Interviewer: The target is ribosomal RNA large subunit methyltransferase H from Synergistales, with this sequence: MKIVIITVGQPRNQNIAELINEYSKRCRPFMPLEFEHVPEARGASAPEKAIEQESDGLLKRIKNRDYLVLLDEKGEQFTSVAFSQWVYRSIGEVRGRLVFVIGGSHGVAERVKKRSQVKIALSMLTFPHELCLLFLTEQLYRAIAIHEGMSYHH

The starting design is an 87-residue minibinder: QEIDFEDLDPIDGNLFFIEVRGRQYSVSVNVYKDEDDPDILHIKANVVDVETAEDIFDLANGEVEDTELTEEIKEKILEEVRRRLSN

Predicted starting complex, target first:
Amino acid sequence: MKIVIITVGQPRNQNIAELINEYSKRCRPFMPLEFEHVPEARGASAPEKAIEQESDGLLKRIKNRDYLVLLDEKGEQFTSVAFSQWVYRSIGEVRGRLVFVIGGSHGVAERVKKRSQVKIALSMLTFPHELCLLFLTEQLYRAIAIHEGMSYHH
Amino acid sequence: QEIDFEDLDPIDGNLFFIEVRGRQYSVSVNVYKDEDDPDILHIKANVVDVETAEDIFDLANGEVEDTELTEEIKEKILEEVRRRLSN
């Protein structure tokens, strides 16, 4: 099983990047995380064009057998325990990669939403992409800690 | 045959920053071992100008870039990857 996180853009704040590296490193013995990035549609004069370019980039990185989880503030929210259970059930059942997608600031095209198997929300709040990536990475580590009975959670 | 991702060489931090000609670049890498020669590494890199968020290039398989700037960025990336390899 491979877990891939695909984002539109990538961290531009060094402190955020180092924290992402730290949690990714902690995940590695249990659940290696692979990061892929799609270019932000800079220079696009309209949000609709940015959404289309970014969504095309996202779909090019998605394989036919991928189980796609779209991060969307209107998606399903979990408790930490429920998220851990959901992640580990998904790993046991998914035949391809488990792929988390963080879209651009204007969201993603409808065809990305239709391709997704599930939509989840880390919070009802809106966050910059690099913070979303950090939070997702930390929550994946927390899911590991819960599953393994580690003291990191509680 | 597909590359086995479980044979991916771990580096100490896949996200890092480099400076070239007074500008900062955000770099995200994935490092893969060559299927035939374990001393050869393949590097996929995404490079973004920190100030402008402009995507500079995707470094793959050591292909030579067209400009002096992109060659300097490539050299800095290779230096940093070698430093971060755990082996």

How does it sit?

Designer: It presents three strands and nearby loops. On the first strand, binder L15 and F17 lie against the target's R12 to N21 stretch. On the second, S26, S28, N30 and Y32 hydrogen-bond to target Q10, H37, F35 and E34, respectively. All structures and binding effects here are computed, not measured.

Interviewer: The first mutant pairs P10Y with S26R. Binder P10 rests on target R28, and S26 hydrogen-bonds to target Q10 and P11. Does this improve binding, or is it a liability?

Designer: It's a severe predicted liability, with no reliable pose. Arginine may be too long for the serine's place, but either swap could be responsible.

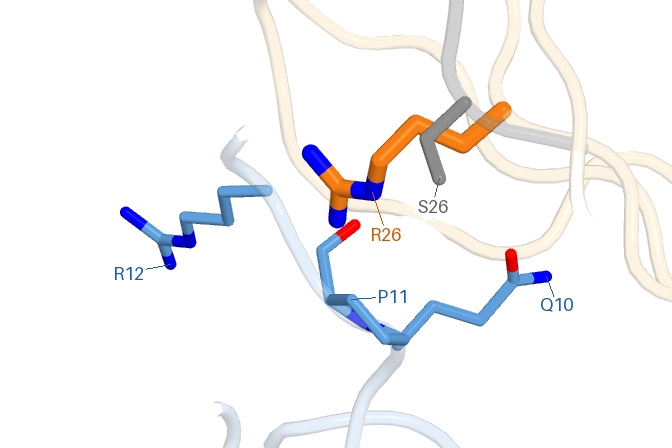
S26R near target Q10, P11 and R12, with the old side chain gray, the new one orange and target residues blue. These views use one predicted model apiece and draw its polar contacts as dashes; only those that persist from model to model count as bonds in the text.

Interviewer: Binder N14 and L15 both make backbone hydrogen bonds with target N21, and L15 also touches target A17 and I20. Would N14T with L15Q count as affinity-maturing?

Designer: No, predicted affinity erodes. T14 bonds to N21 and Q15 reaches target P11 and F35, but the binder shifts and its D12 loses a salt bridge to target K25. A polar glutamine probably suits this greasy patch poorly, though the swaps aren't separated.

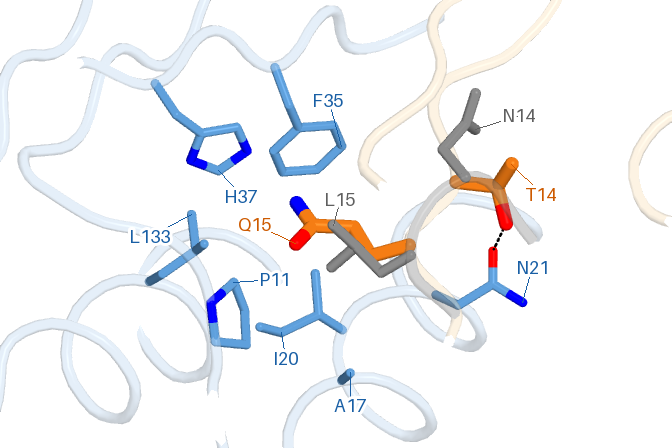
L15Q and N14T with target P11, A17, I20, N21 and F35.

Interviewer: Binder F5, in a loop, leans on target E34. Should I expect F5L to boost binding?

Designer: No, expect essentially no change. Leucine makes no lasting target contact, suggesting the ring contributes little. F5 stays.

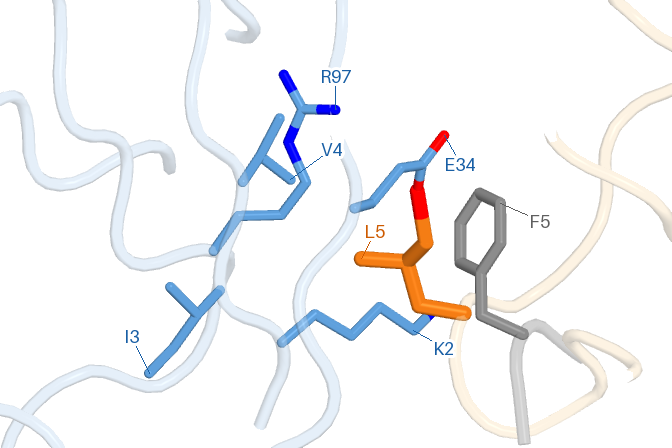
F5L with target K2, V4 and E34.

Interviewer: Binder E6 grazes target K2, while D12 has that salt bridge to target K25. Are E6L and D12P tolerated without loss of affinity?

Designer: No, the prediction is that affinity drops. L6 still only grazes K2, and P12 just brushes target R28. Removing acids near basic target residues may hurt, as may putting proline in a strand.

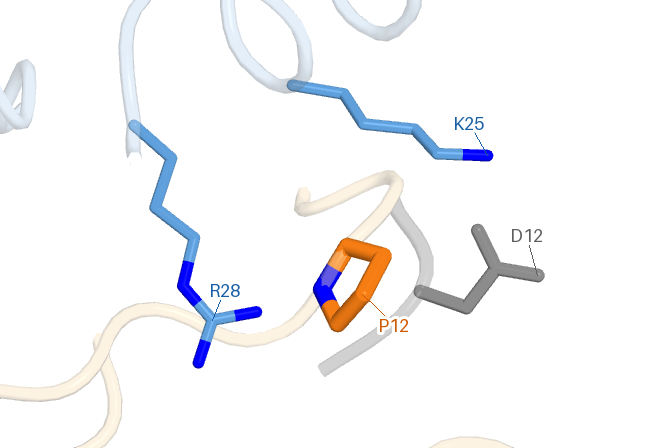
D12P with target K25 and R28.

Interviewer: Next come G13H, F17T and T52G. Binder G13 and T52 skim target N21 and R42, respectively, while F17 lies across target R12, N13, Q14 and A17. How would you characterise the impact on the bound state?

Designer: The modelled bound state is greatly destabilised, and no dependable pose emerges. Losing the broad ring is a plausible cause, but the other swaps could contribute.

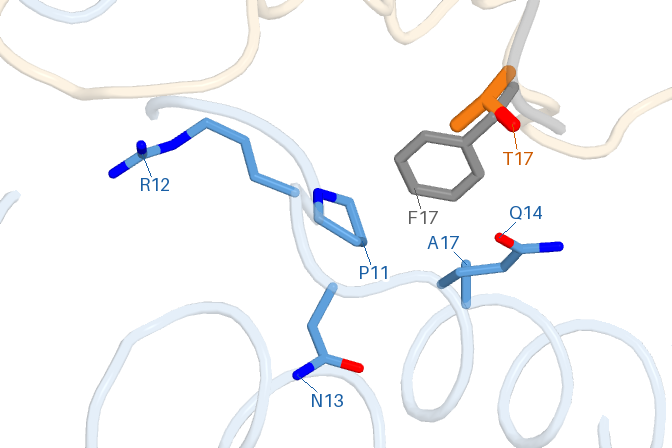
F17T, overlaid on the earlier design's pose, with target R12, N13, Q14 and A17.

Interviewer: Take L15A, N30K and A53D. Binder L15 sits on target A17 and I20, N30 bonds to target F35's backbone, and A53 touches target R12 and R42. Improvement or liability?

Designer: A major liability in the prediction, which finds no convincing placement. Alanine would cover less hydrophobic surface and lysine could disrupt the backbone bond, but I can't apportion the blame.

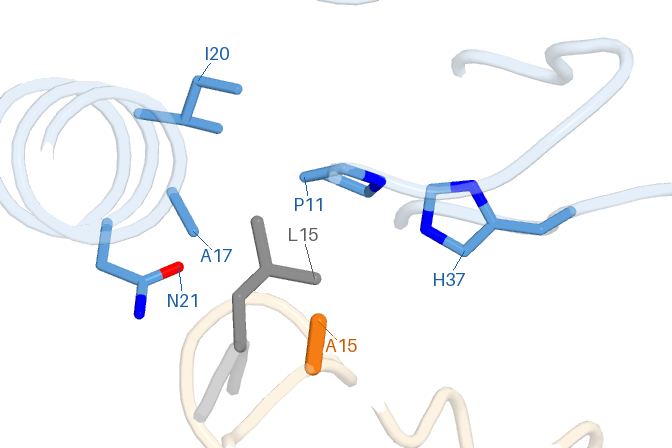
L15A with target A17, I20 and N21.

Interviewer: Would L15M alone, replacing that leucine on target A17 and I20, mature affinity?

Designer: No, computed affinity stays about flat, so leucine remains. Methionine keeps I20 and the N21 bond, trading A17 for target P11, F35 and L133, while binder P10 leaves target R28. The patch seems to accept another sizeable hydrophobic side chain.

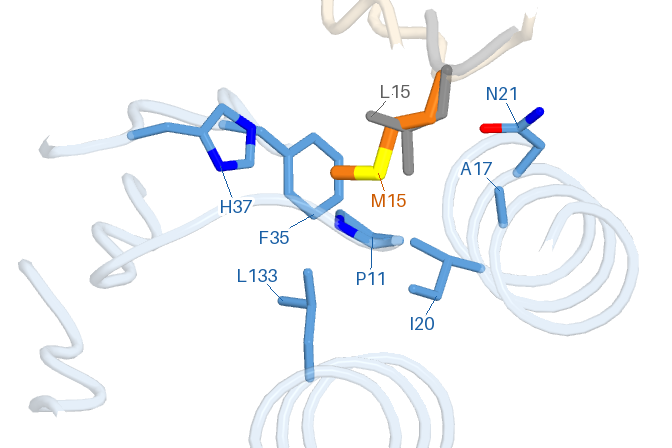
L15M with target P11, I20, F35 and L133.

Interviewer: Binder D55, in a loop, rests against target P39. Should I expect a boost from D55T?

Designer: Yes, a boost is predicted, and this becomes the best design so far. Threonine rests on the same proline, so the contacts don't explain the gain. Perhaps a neutral side chain is more comfortable near the target's acidic E40.

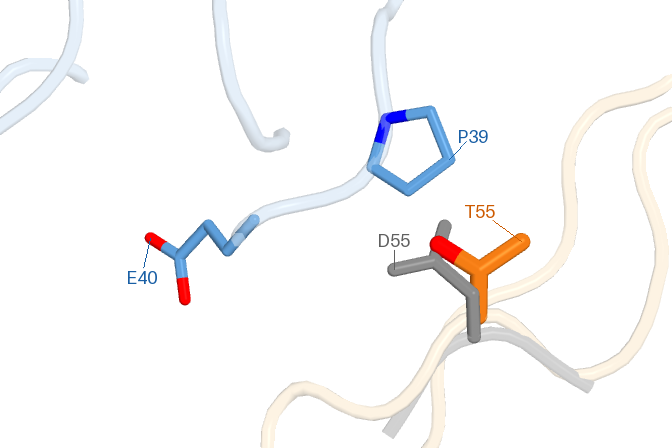
D55T with target P39 and E40.

Interviewer: With T55 carried forward, is F17K tolerated? The binder's ring there spans target R12, N13, Q14 and A17.

Designer: No, predicted affinity falls sharply and the pose becomes uncertain. This single swap shows that the position matters. Lysine lacks a flat packing face and would bring positive charge near R12.

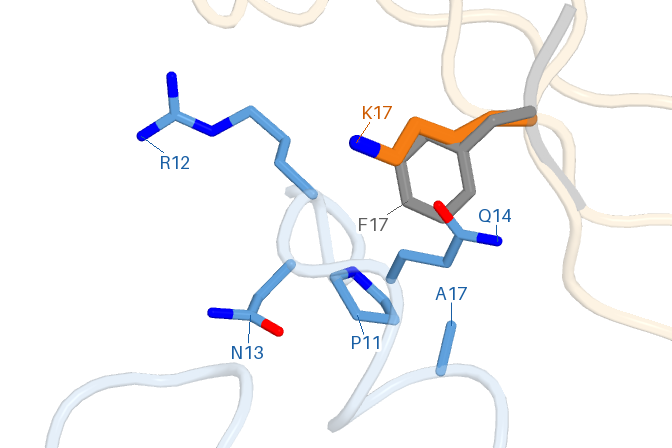
F17K with target R12, N13, Q14 and A17.

Interviewer: What do L15F and S26T do to the bound state? Binder L15 touches target A17 and I20, and S26 bonds to target Q10 and P11.

Designer: It's essentially unaltered in the model, so neither is kept. F15 adds target P11, F35 and H37. T26 retains a hydrogen bond to Q10 but loses P11, and binder V50 loses its bond to target R12. Gains and losses may cancel.

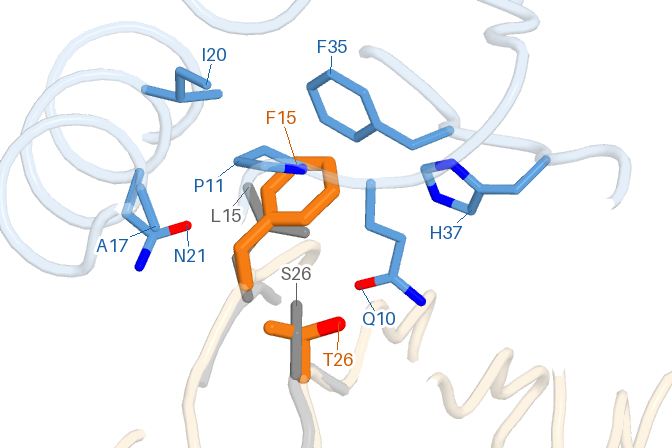
L15F and S26T with target Q10, P11, I20, F35 and H37.

Interviewer: Does S26V, replacing the same serine at target Q10 and P11, help or harm binding?

Designer: It's predicted to do great harm, leaving no trustworthy pose. Valine is shaped like threonine but has no hydroxyl. Since the threonine-bearing mutant holds up, that hydrogen-bonding group is probably what matters.

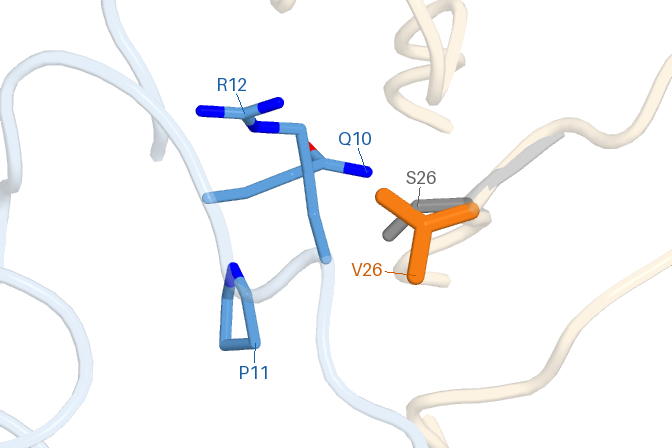
S26V, overlaid on the earlier design's pose, with target Q10, P11 and R12.

Interviewer: Now N14T alone, where the binder's backbone bonds to target N21. Is that affinity-maturing?

Designer: No, modelled affinity declines. Threonine only brushes N21 and target F35. The binder shifts, gaining backbone bonds to target K2 but separating D12 from target K25 and T55 from target P39. Threonine's branching may seat the strand less well, so this swap could also account for the decline alongside L15Q.

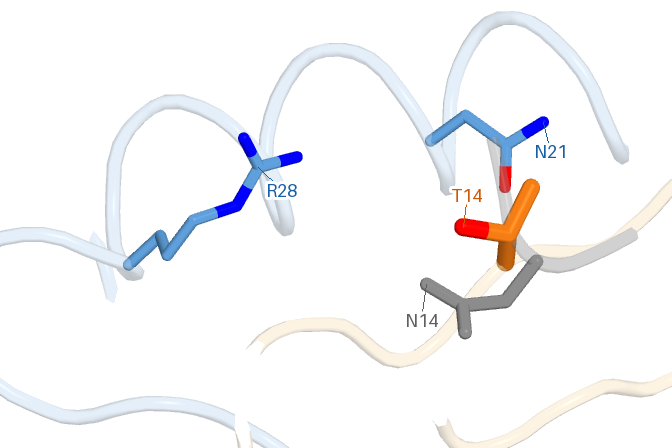
N14T with target N21 and R28.

Interviewer: Consider F17S, S28Y and V47S. Binder F17 covers target R12 to Q14 and A17, S28 bonds to target H37, and V47 grazes target Q10. Should I expect a boost?

Designer: No, expect a steep decline, with no credible pose. Losing F17 may suffice, given the lysine result, and tyrosine could crowd H37. Neither is isolated here.

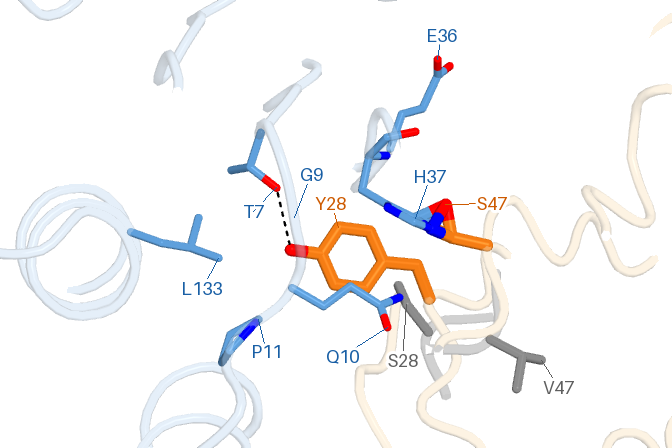
S28Y and V47S with target Q10, E36 and H37.

Interviewer: Are N14F and L15F tolerated together? Both old binder residues bond to target N21, with L15 also on target A17 and I20.

Designer: Yes, and predicted affinity even improves, making this the best design so far. F14 lies against N21, while F15 keeps its N21 bond and touches target P11, I20, F35, H37 and L133. The binder shifts, and its F5, E6 and L8 gain backbone bonds to target K2. Fuller packing probably helps, though the credit belongs to the pair. The K25 salt bridge disappears again, so it looks dispensable.

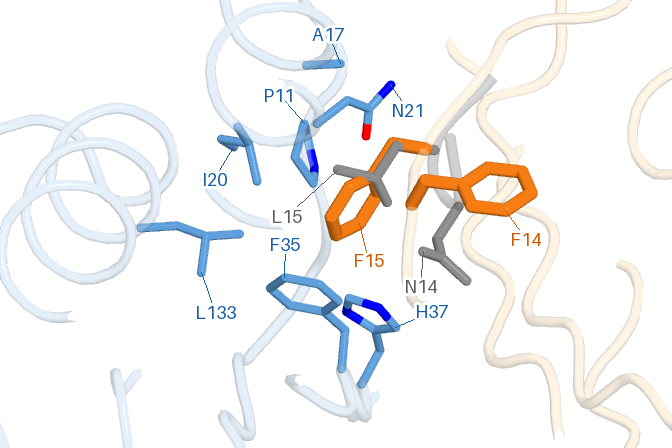
L15F and N14F with target P11, I20, N21, F35, H37 and L133.

Interviewer: On that design come N46G, D49S and L59P. Binder N46 bonds to target Q10 and touches target H37, D49 skims target R12, and L59 has no persistent contact. How does the bound state respond?

Designer: It's predicted to be stabilised, and all three join the best design so far. G46 keeps the backbone bond to Q10, while S49 and P59 add no contacts. Binder F15 and S28 move from H37 to Q10, V48 reaches H37, and F14 comes off N21. Glycine may make room for this rearrangement, but no swap is tested alone.

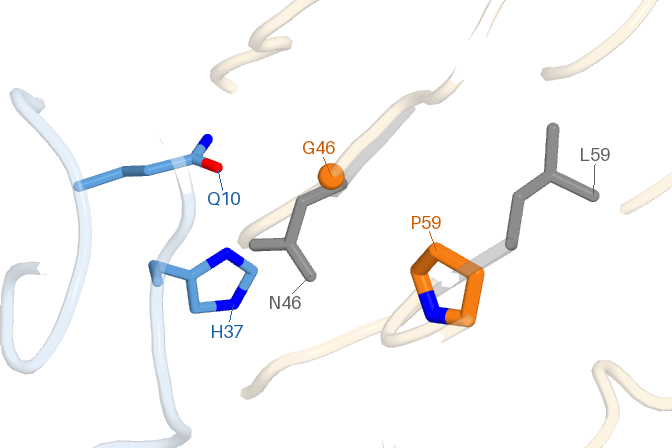
N46G and L59P with target Q10 and H37.

Interviewer: Binder F15 now touches target Q10, P11, I20, F35 and L133. Is F15L an improvement or a liability?

Designer: A large predicted liability, so phenylalanine stays. Leucine keeps the N21 bond and picks up target A17, but gives up Q10 and L133. Binder G13 and S28 also lose bonds to target S24 and Q10, respectively. The ring appears to brace this arrangement, although it brings no net gain in the earlier pairing with S26T.

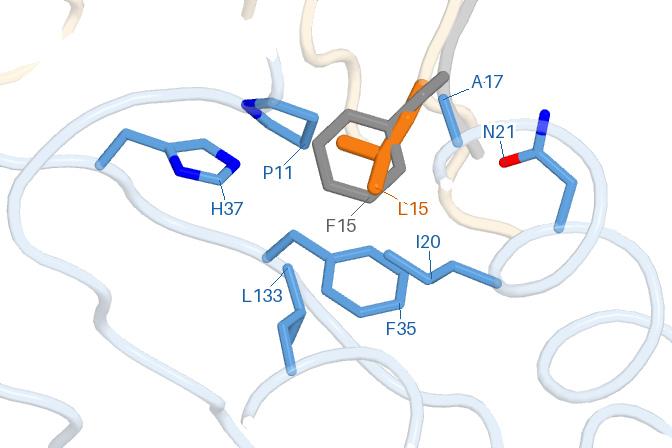
F15L with target P11, A17, I20, F35 and L133.

Interviewer: Which design comes out best overall?

Designer: The one carrying N14F, L15F, N46G, D49S, D55T and L59P, which has a confidently modelled interface and is predicted to bind far better than the start: QEIDFEDLDPIDGFFFFIEVRGRQYSVSVNVYKDEDDPDILHIKAGVVSVETAETIFDPANGEVEDTELTEEIKEKILEEVRRRLSN

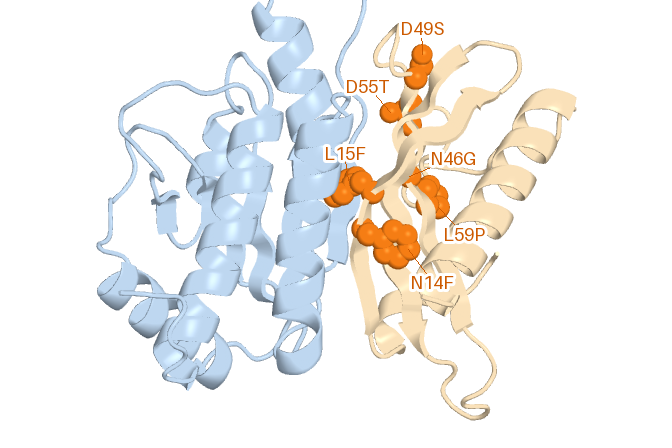
The final complex, with the target pale blue, the binder pale orange and side chains that differ from the start as orange spheres.

Interviewer: What does this target want from a binder?

Designer: The predictions favor aromatic packing supported by hydrogen bonds. Binder position 15 does best with phenylalanine in the final setting, against target P11, I20, F35 and L133. Position 17 wants its ring across target R12 to Q14 and A17, and position 26 wants a small hydroxyl side chain at target Q10.

Threonine is favored over aspartate at binder 55, beside target P39. Phenylalanine at 14 and glycine at 46 are supported only with their accompanying swaps. Around this core, binder N30 and Y32 bond to target F35 and E34, and the binder's early loop bonds to target K2.

The predictions argue against threonine at binder 14, leucine at 15 in the final setting, lysine at 17 and valine at 26. Small or polar replacements for the rings at 15 and 17 also look risky, though that evidence comes mostly from combined swaps.